The target is an ester cyclase from Actinomycetes.

Target sequence: MSTQELRDFYLRYVELANKREFARMADFAHEEVVMNGTPVKMADMVAEFYKHVEAVPDLHWEIQDLVVEGDTIAARLVDTGTPVKEWNGLAPTGKSVSFTETAFYRVRDGKFKYMSYLMDTDSVRRQLAG

Starting antibody Fv, with VH and VL each numbered sequentially: VH: QVQLQESGPGLVKPSETLSLTCTVSGFSVSGGLNHWVRQAPGKGLEWLGVIASSGVTKYNTPFTSRLTISVDTSKNQFSLKLSSVTAADTAVYYCARIFSPRSSHWGQGTLVTVSS VL: EIVLTQSPDFQSVTPKEKVTITCRASQSVSSNLHWYQQKPDQSPKLLIKHASTLASGIPSRFSGSGSGTDFTLTINSLEAEDAATYYCQQHNQLPYTFGQGTKLEIK

The predicted pose of the binder on its target:
Amino acid sequence: MSTQELRDFYLRYVELANKREFARMADFAHEEVVMNGTPVKMADMVAEFYKHVEAVPDLHWEIQDLVVEGDTIAARLVDTGTPVKEWNGLAPTGKSVSFTETAFYRVRDGKFKYMSYLMDTDSVRRQLAG
Amino acid sequence: QVQLQESGPGLVKPSETLSLTCTVSGFSVSGGLNHWVRQAPGKGLEWLGVIASSGVTKYNTPFTSRLTISVDTSKNQFSLKLSSVTAADTAVYYCARIFSPRSSHWGQGTLVTVSS
Amino acid sequence: EIVLTQSPDFQSVTPKEKVTITCRASQSVSSNLHWYQQKPDQSPKLLIKHASTLASGIPSRFSGSGSGTDFTLTINSLEAEDAATYYCQQHNQLPYTFGQGTKLEIK
């Protein structure tokens, strides 16, 4: 895929997440991906997305920076939402949170094969504690 | 395009239950937080409560004993019931989706009058 | 509960003047504050999101500033269609709350 095609692919992926269209994940990811160094099934990846949006119903991913080189996508996002259930081991307080997520992706045969991401959960903890 | 539309009886007798439904189109009720807000004639905006599609609710303190908010994901709707109404509950009722920090979307509002 | 207090409650203003409306929170809301414009018989319209960001389609004469407890909405060169009631709303935590409103009328 060209650089522009990979950029458009990633924009559509983020839009899928924001629209909760997780049943269409097969358009973006292989049946098995390597996530943070561990093989996971796409179905388990989708289950995790559902758990996030159940705990944080208004969760939103917003791209801040997007870099593409070769088959590698690197992104910095700001994620926002209001937890209403326990989320990542943190109890809800009614407060809204805003935090940084960084991620690297490698695309094989037009779909994600490798994904590596980090969420600033220390910032979330501080915001929920006050 | 996201649209919200309130529906329900415009006249309710004192001591009875006010019941309204918000129909959401262009977006799923599961994709955010679903709010009810009201405005008495000539008065300010008053937040009533919120529901997530999981059924988790938060109500404004004065309403905790009288207010029930529910969600029906199969119909893409959420609803409000306010029991034991008085003339003080006469207001325009809005449903809204308020996305901190990015946006808010409001229905057109429906006037509910409490009168015998 | 976070109480929002707006000032003034009412202001009669001349076209092309600069108008300033304030919102004070009873505790810090960080930058988690929206401003709404409401005209008679209409729903509230999002004007300024997250303290200082202009909402889509809103004229550049509107601006917002502040963080923590003190927030300001500014209309730089008032136009006749800006006659409305303005509300601040905190989205820092549930329950969400609104200021009591500021009504602007044209002299």

All structures and outcomes here are a model's predictions, and none comes from an experiment.

Trial 1 combines VH A52T with VL Q93E and ranks far worse than the starting design, which remains the current lead. In CDR-H2, A52 rests against target P57, and threonine reaches target V84 as well. In CDR-L3, glutamate lies against target K95 as glutamine did, without forming a salt bridge. No contact is lost, so the contacts leave the drop unexplained.

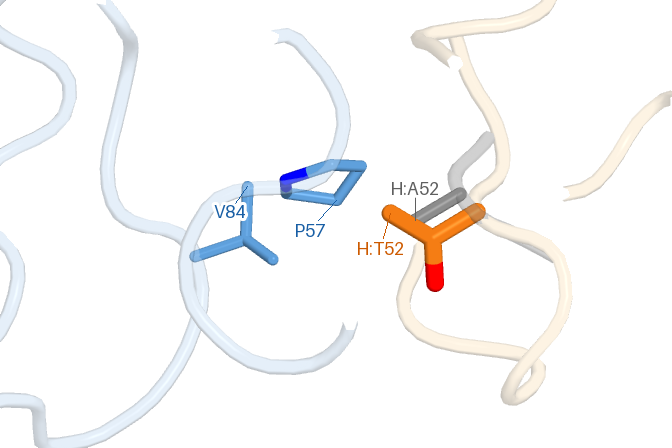
VH A52T beside target P57 and V84, with the old side chain gray, the new one orange and target residues blue. Each close-up shows one of several predicted models, with close polar atoms joined by dashes; a bond that most other predictions lack is treated as absent in the text.

Trial 2, VH F27L/V56A, is less likely to bind, by the model. CDR-H1 loses the glancing contact between F27 and target N18. In CDR-H2, valine spans target V84 and K85, whereas alanine reaches only V84. Both side chains shrink, so lost packing is a plausible cause.

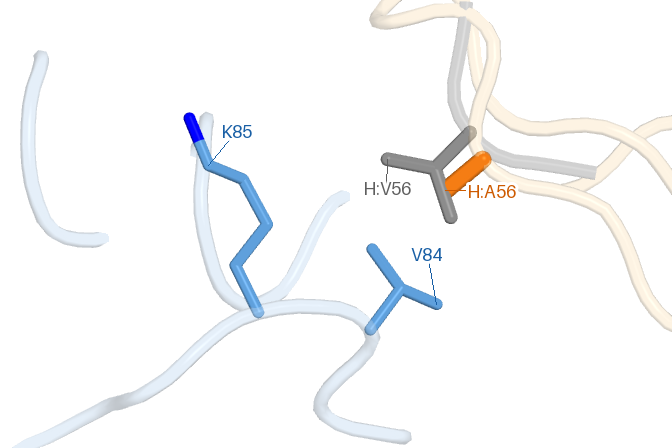
VH V56A with target V84 and K85.

Trial 3 makes VH F99E/P101R in CDR-H3, ranks better and becomes the current lead. F99 only grazed target D58, and glutamate has no lasting contact. Arginine keeps proline's packing against target T80 and adds a hydrogen bond to target S98. Its long, polar side chain may suit this strand surface, though the trial cannot separate the two replacements.

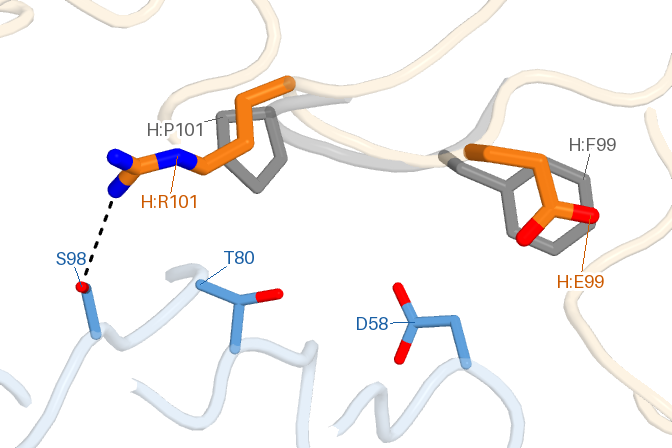
VH F99E/P101R with target D58, T80 and S98.

In trial 4, VH R101P with VL Q93S ranks far worse. The restored proline still meets target T80 but cannot hydrogen-bond to S98. Serine keeps the contact with target K95, while neighbouring VL L94 loses its packing against target T82. Either loop could be responsible.

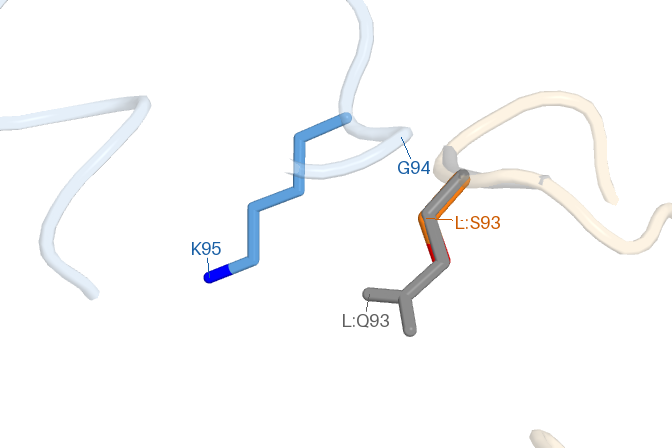
VL Q93S beside target G94 and K95.

Trial 5 introduces VH S100K, and the model finds it more likely to bind, making it the current lead. Serine at this CDR-H3 position only brushed target D58 and S96. Lysine forms a salt bridge with D58, packs along target G81, T82 and S96, and hydrogen-bonds to the last two. Its length and positive tip seem to match a site that serine could hardly reach. VH R101 also gains a salt bridge with target E62, while VH R102 loses its hydrogen bond to target H60 and sits near the like-charged target R20.

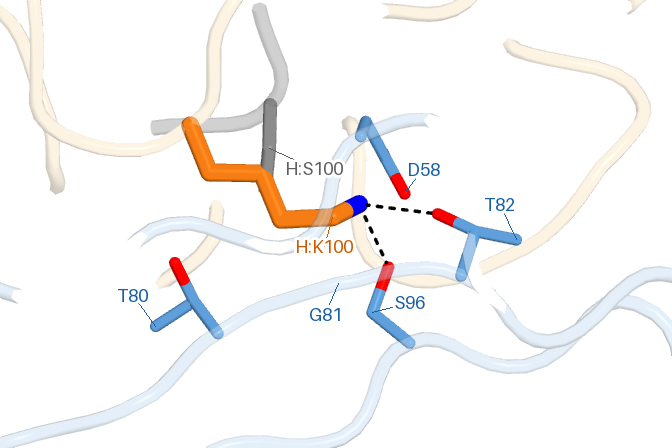
VH S100K among target D58, T80, G81, T82 and S96.

Trial 6, VH R101S, ranks far worse. Serine gives up both the salt bridge with target E62 and the packing against T80. Next door, VH K100 loses its salt bridge with target D58 and its hydrogen bond to T82. Arginine therefore appears to help position the loop as well as making contacts of its own.

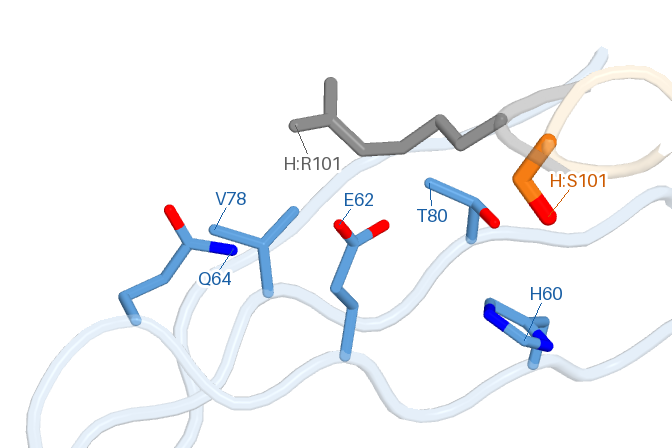
VH R101S with target H60, E62, V78 and T80.

Trial 7 pairs VH K100Y with VL Q93F, and predicted binding becomes much less likely. Tyrosine lies against target T80, S96 and V97 but replaces none of lysine's polar bonds, and VH R101 loses its hold on target E62 and T80. Phenylalanine keeps the VL contact with target K95. Losing both salt bridges is the likeliest explanation, although the VL replacement may contribute.

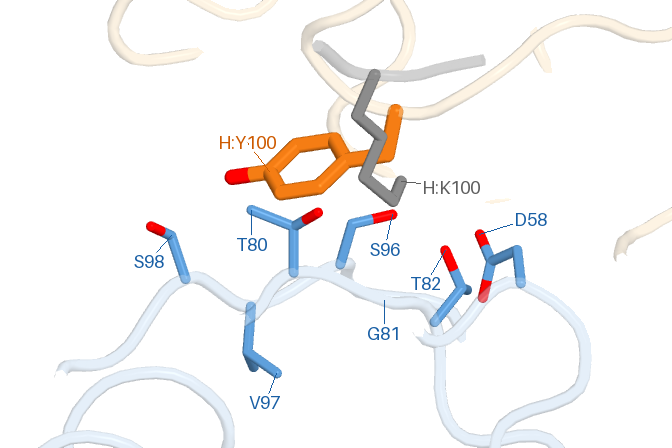
VH K100Y with target D58, T80, T82, S96 and V97.

For trial 8, VH L33Y and VL N32R together rank far worse. In the current lead, L33 of CDR-H1 sits against target P57 and D58, and N32 of CDR-L1 just reaches target S96. The model cannot place the variant reliably, so there are no new contacts to interpret. Either larger side chain might crowd the interface.

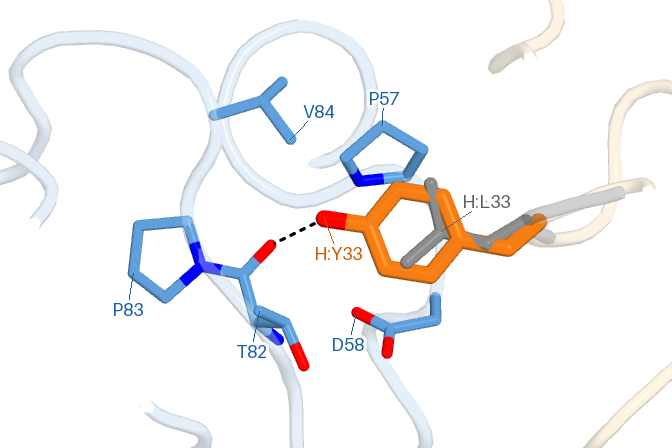
VH L33Y near target P57, D58, T82 and V84.

Trial 9 changes CDR-H2 with VH S54Q/V56L and ranks worse. Glutamine trades serine's faint contact with target K85 for a hydrogen bond to the backbone of target E54. Leucine covers target V84 and K85 as valine did, and VH R102 regains its hydrogen bond to target H60. These contacts do not account for the decline: added hydrogen bonds need not improve a design.

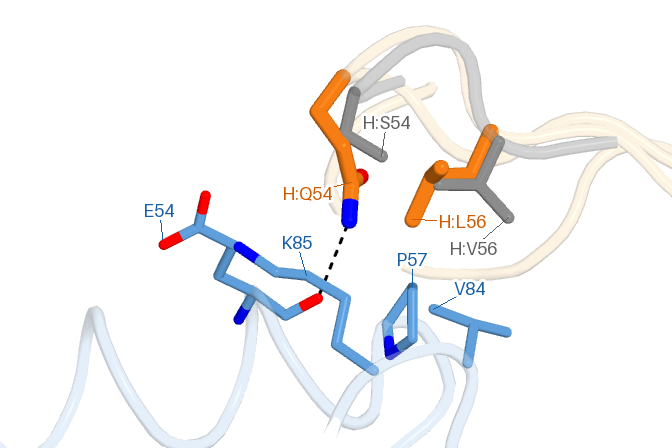
VH S54Q/V56L with target E54, P57, V84 and K85.

With VH G32R, trial 10 is less likely to bind, by the model. Glycine in CDR-H1 makes a backbone-to-backbone hydrogen bond with target P57. Arginine loses it, bonds instead to the backbone of target N18, and brings its positive charge near target R20. VH K100 also stops packing against target S96. The lost backbone pairing and the charge repulsion may outweigh the new contacts.

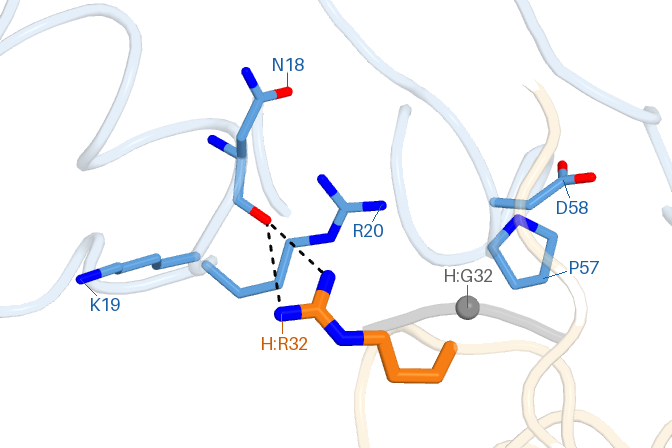
VH G32R with target N18, R20 and P57.

Trial 11, VL L94F, ranks about level with the current lead and is not carried forward. Both CDR-L3 residues lie against target T82 and pair their backbone with that of target G94. The ring adds packing against G94 to no evident benefit, suggesting that leucine already supplies enough hydrophobic surface.

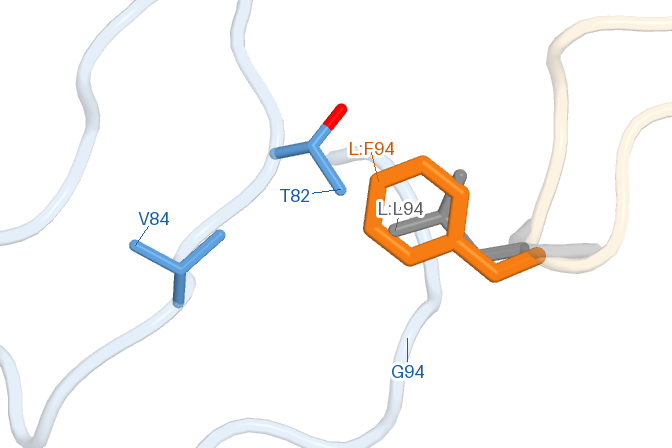
VL L94F beside target T82, V84 and G94.

Trial 12 makes VH G31I/G32S, which ranks far worse. G31 had light contact with target R20 and P57, and G32 supplied the backbone bond to P57. The variant has no dependable predicted arrangement on the target. Glycine permits close approaches and unusual backbone angles, and replacing both may deny CDR-H1 the shape it needs.

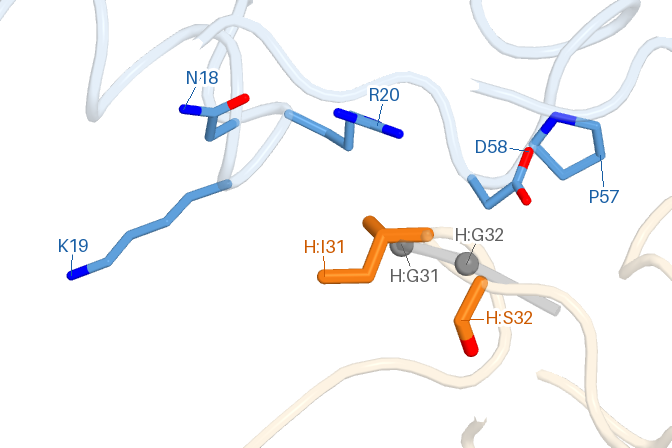
VH G31I/G32S with target K19, R20 and P57.

In trial 13, VL Y96R makes binding much less likely in the model. This CDR-L3 tyrosine only skims target D58 and T82, and arginine's contacts are similarly slight. The main change is at VH K100, which loses its salt bridge with target D58, its packing against G81 and its hydrogen bond to T82. A second positive side chain may push the lysine out of place, so even a residue with little direct contact can matter.

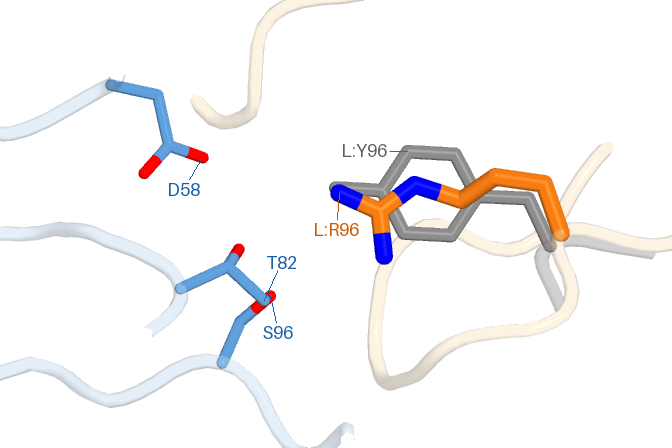
VL Y96R with target D58, T82 and S96.

Trial 14, VH L33N, ranks far worse. Leucine packed against target P57 and D58, and with asparagine the model settles on no reliable complex. Asparagine is fairly close in size but polar, which suggests that this position needs a nonpolar surface against the proline ring.

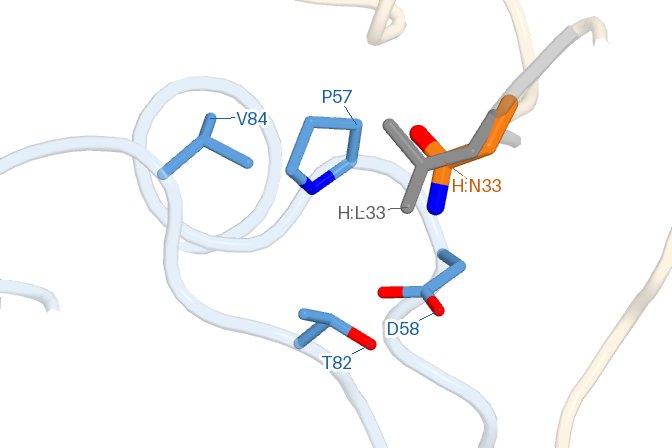
VH L33N, laid onto the earlier design's pose, with target P57, D58, T82 and V84.

Trial 15 joins VH V56L to VL N92H and leaves the ranking essentially unchanged, so the current lead stays. Leucine again covers target V84 and K85. Histidine preserves the hydrogen bonds to target S96, which use the CDR-L3 backbone and so may depend little on the side chain. The result hints that VH S54Q caused the decline in trial 9, although V56L is never tested alone.

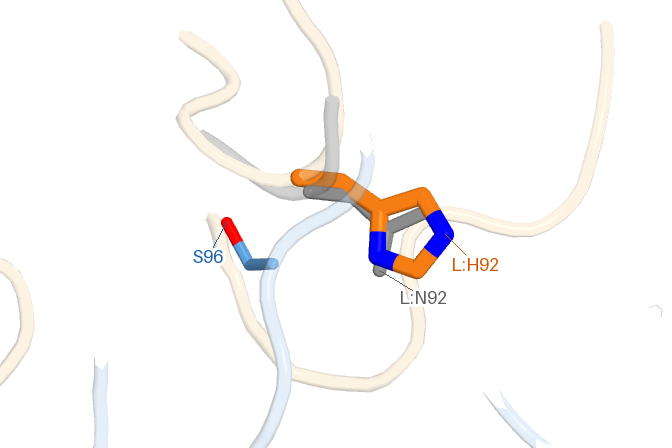
VL N92H beside target S96.

Trial 16 makes VH R101P alone, and it ranks far worse. Proline loses the salt bridge with target E62 and only grazes H60 and T80, while VH K100 slips off target G81. This isolates what trial 4 could not: in the current lead, position 101 strongly favors arginine over proline, as it does over serine, probably for its reach and charge.

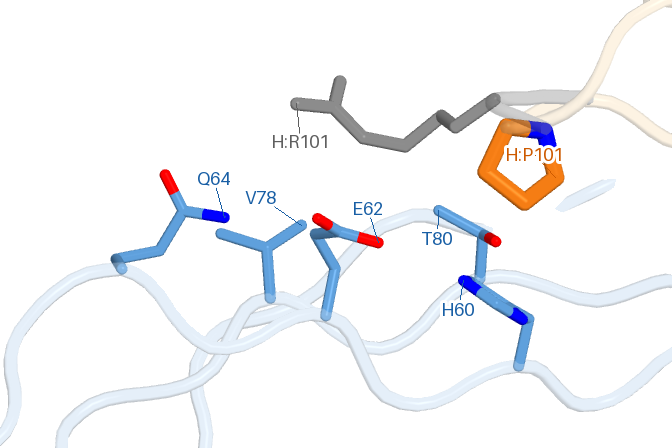
VH R101P with target H60, E62, V78 and T80.

Trial 17 combines VH G31S with VL H91S, ranks better and becomes the current lead. VH S31 packs against target K19, where glycine only brushed R20 and P57, and the backbone of VH S30 gains a hydrogen bond to target R20. VL S91 keeps histidine's backbone bond to target S96. The new contacts lie in CDR-H1, but either replacement could supply the gain.

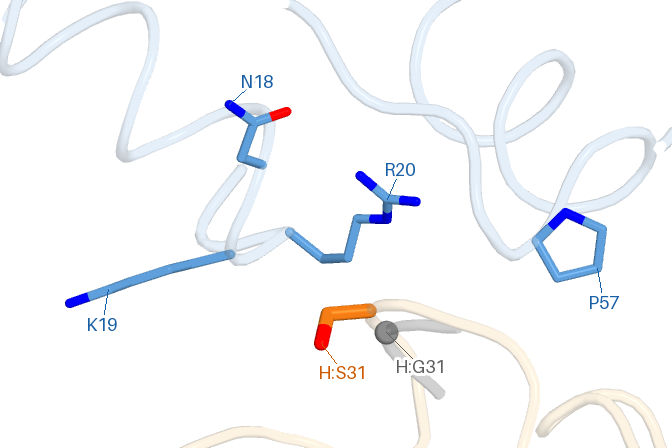
VH G31S with target N18, K19, R20 and P57.

The best design overall carries VH G31S/F99E/S100K/P101R and VL H91S. It ranks far better than the start, and the model is confident in its interface.

Its sequence is: VH: QVQLQESGPGLVKPSETLSLTCTVSGFSVSSGLNHWVRQAPGKGLEWLGVIASSGVTKYNTPFTSRLTISVDTSKNQFSLKLSSVTAADTAVYYCARIEKRRSSHWGQGTLVTVSS VL: EIVLTQSPDFQSVTPKEKVTITCRASQSVSSNLHWYQQKPDQSPKLLIKHASTLASGIPSRFSGSGSGTDFTLTINSLEAEDAATYYCQQSNQLPYTFGQGTKLEIK

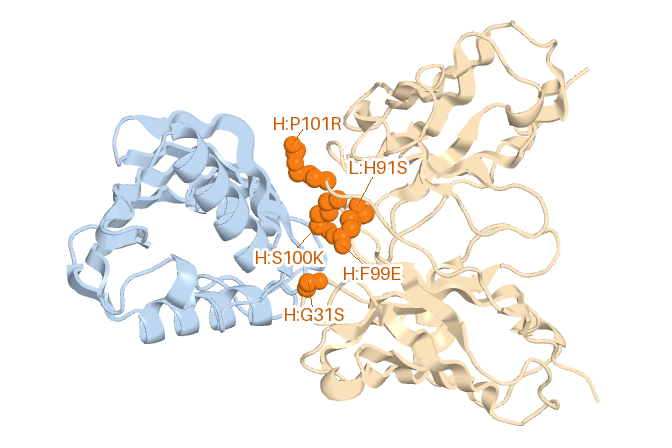
The whole final complex, with the target pale blue, the binder pale orange and side chains that differ from the start as orange spheres.

Against this target, the predictions favor long, positive side chains in CDR-H3, each with an acidic partner. Lysine at VH 100 reaches target D58 and bonds to T82 and S96, while arginine at VH 101 pairs with target E62 and lies across V78 and T80. Designs with uncharged residues in their place rank lower. Positive charge does not help everywhere: arginine is disfavored at VL 96, where it seems to disturb the lysine, and at VH 32, near target R20.

Around target P57, the predictions favor keeping glycine at VH 32 for its backbone bond and leucine at VH 33 for nonpolar packing. Paired replacements give weaker support for small residues at VH 31 and 52, and for valine or leucine at VH 56 to span target V84 and K85. VL 91, 92 and 94 hold target S96 and G94 through backbone hydrogen bonds and appear to accept some side-chain variety, with leucine and phenylalanine serving equally at 94. The replacements to avoid are those that break the CDR-H3 salt bridges or disturb the close fit of CDR-H1 against target P57, even when they offer a new contact in return.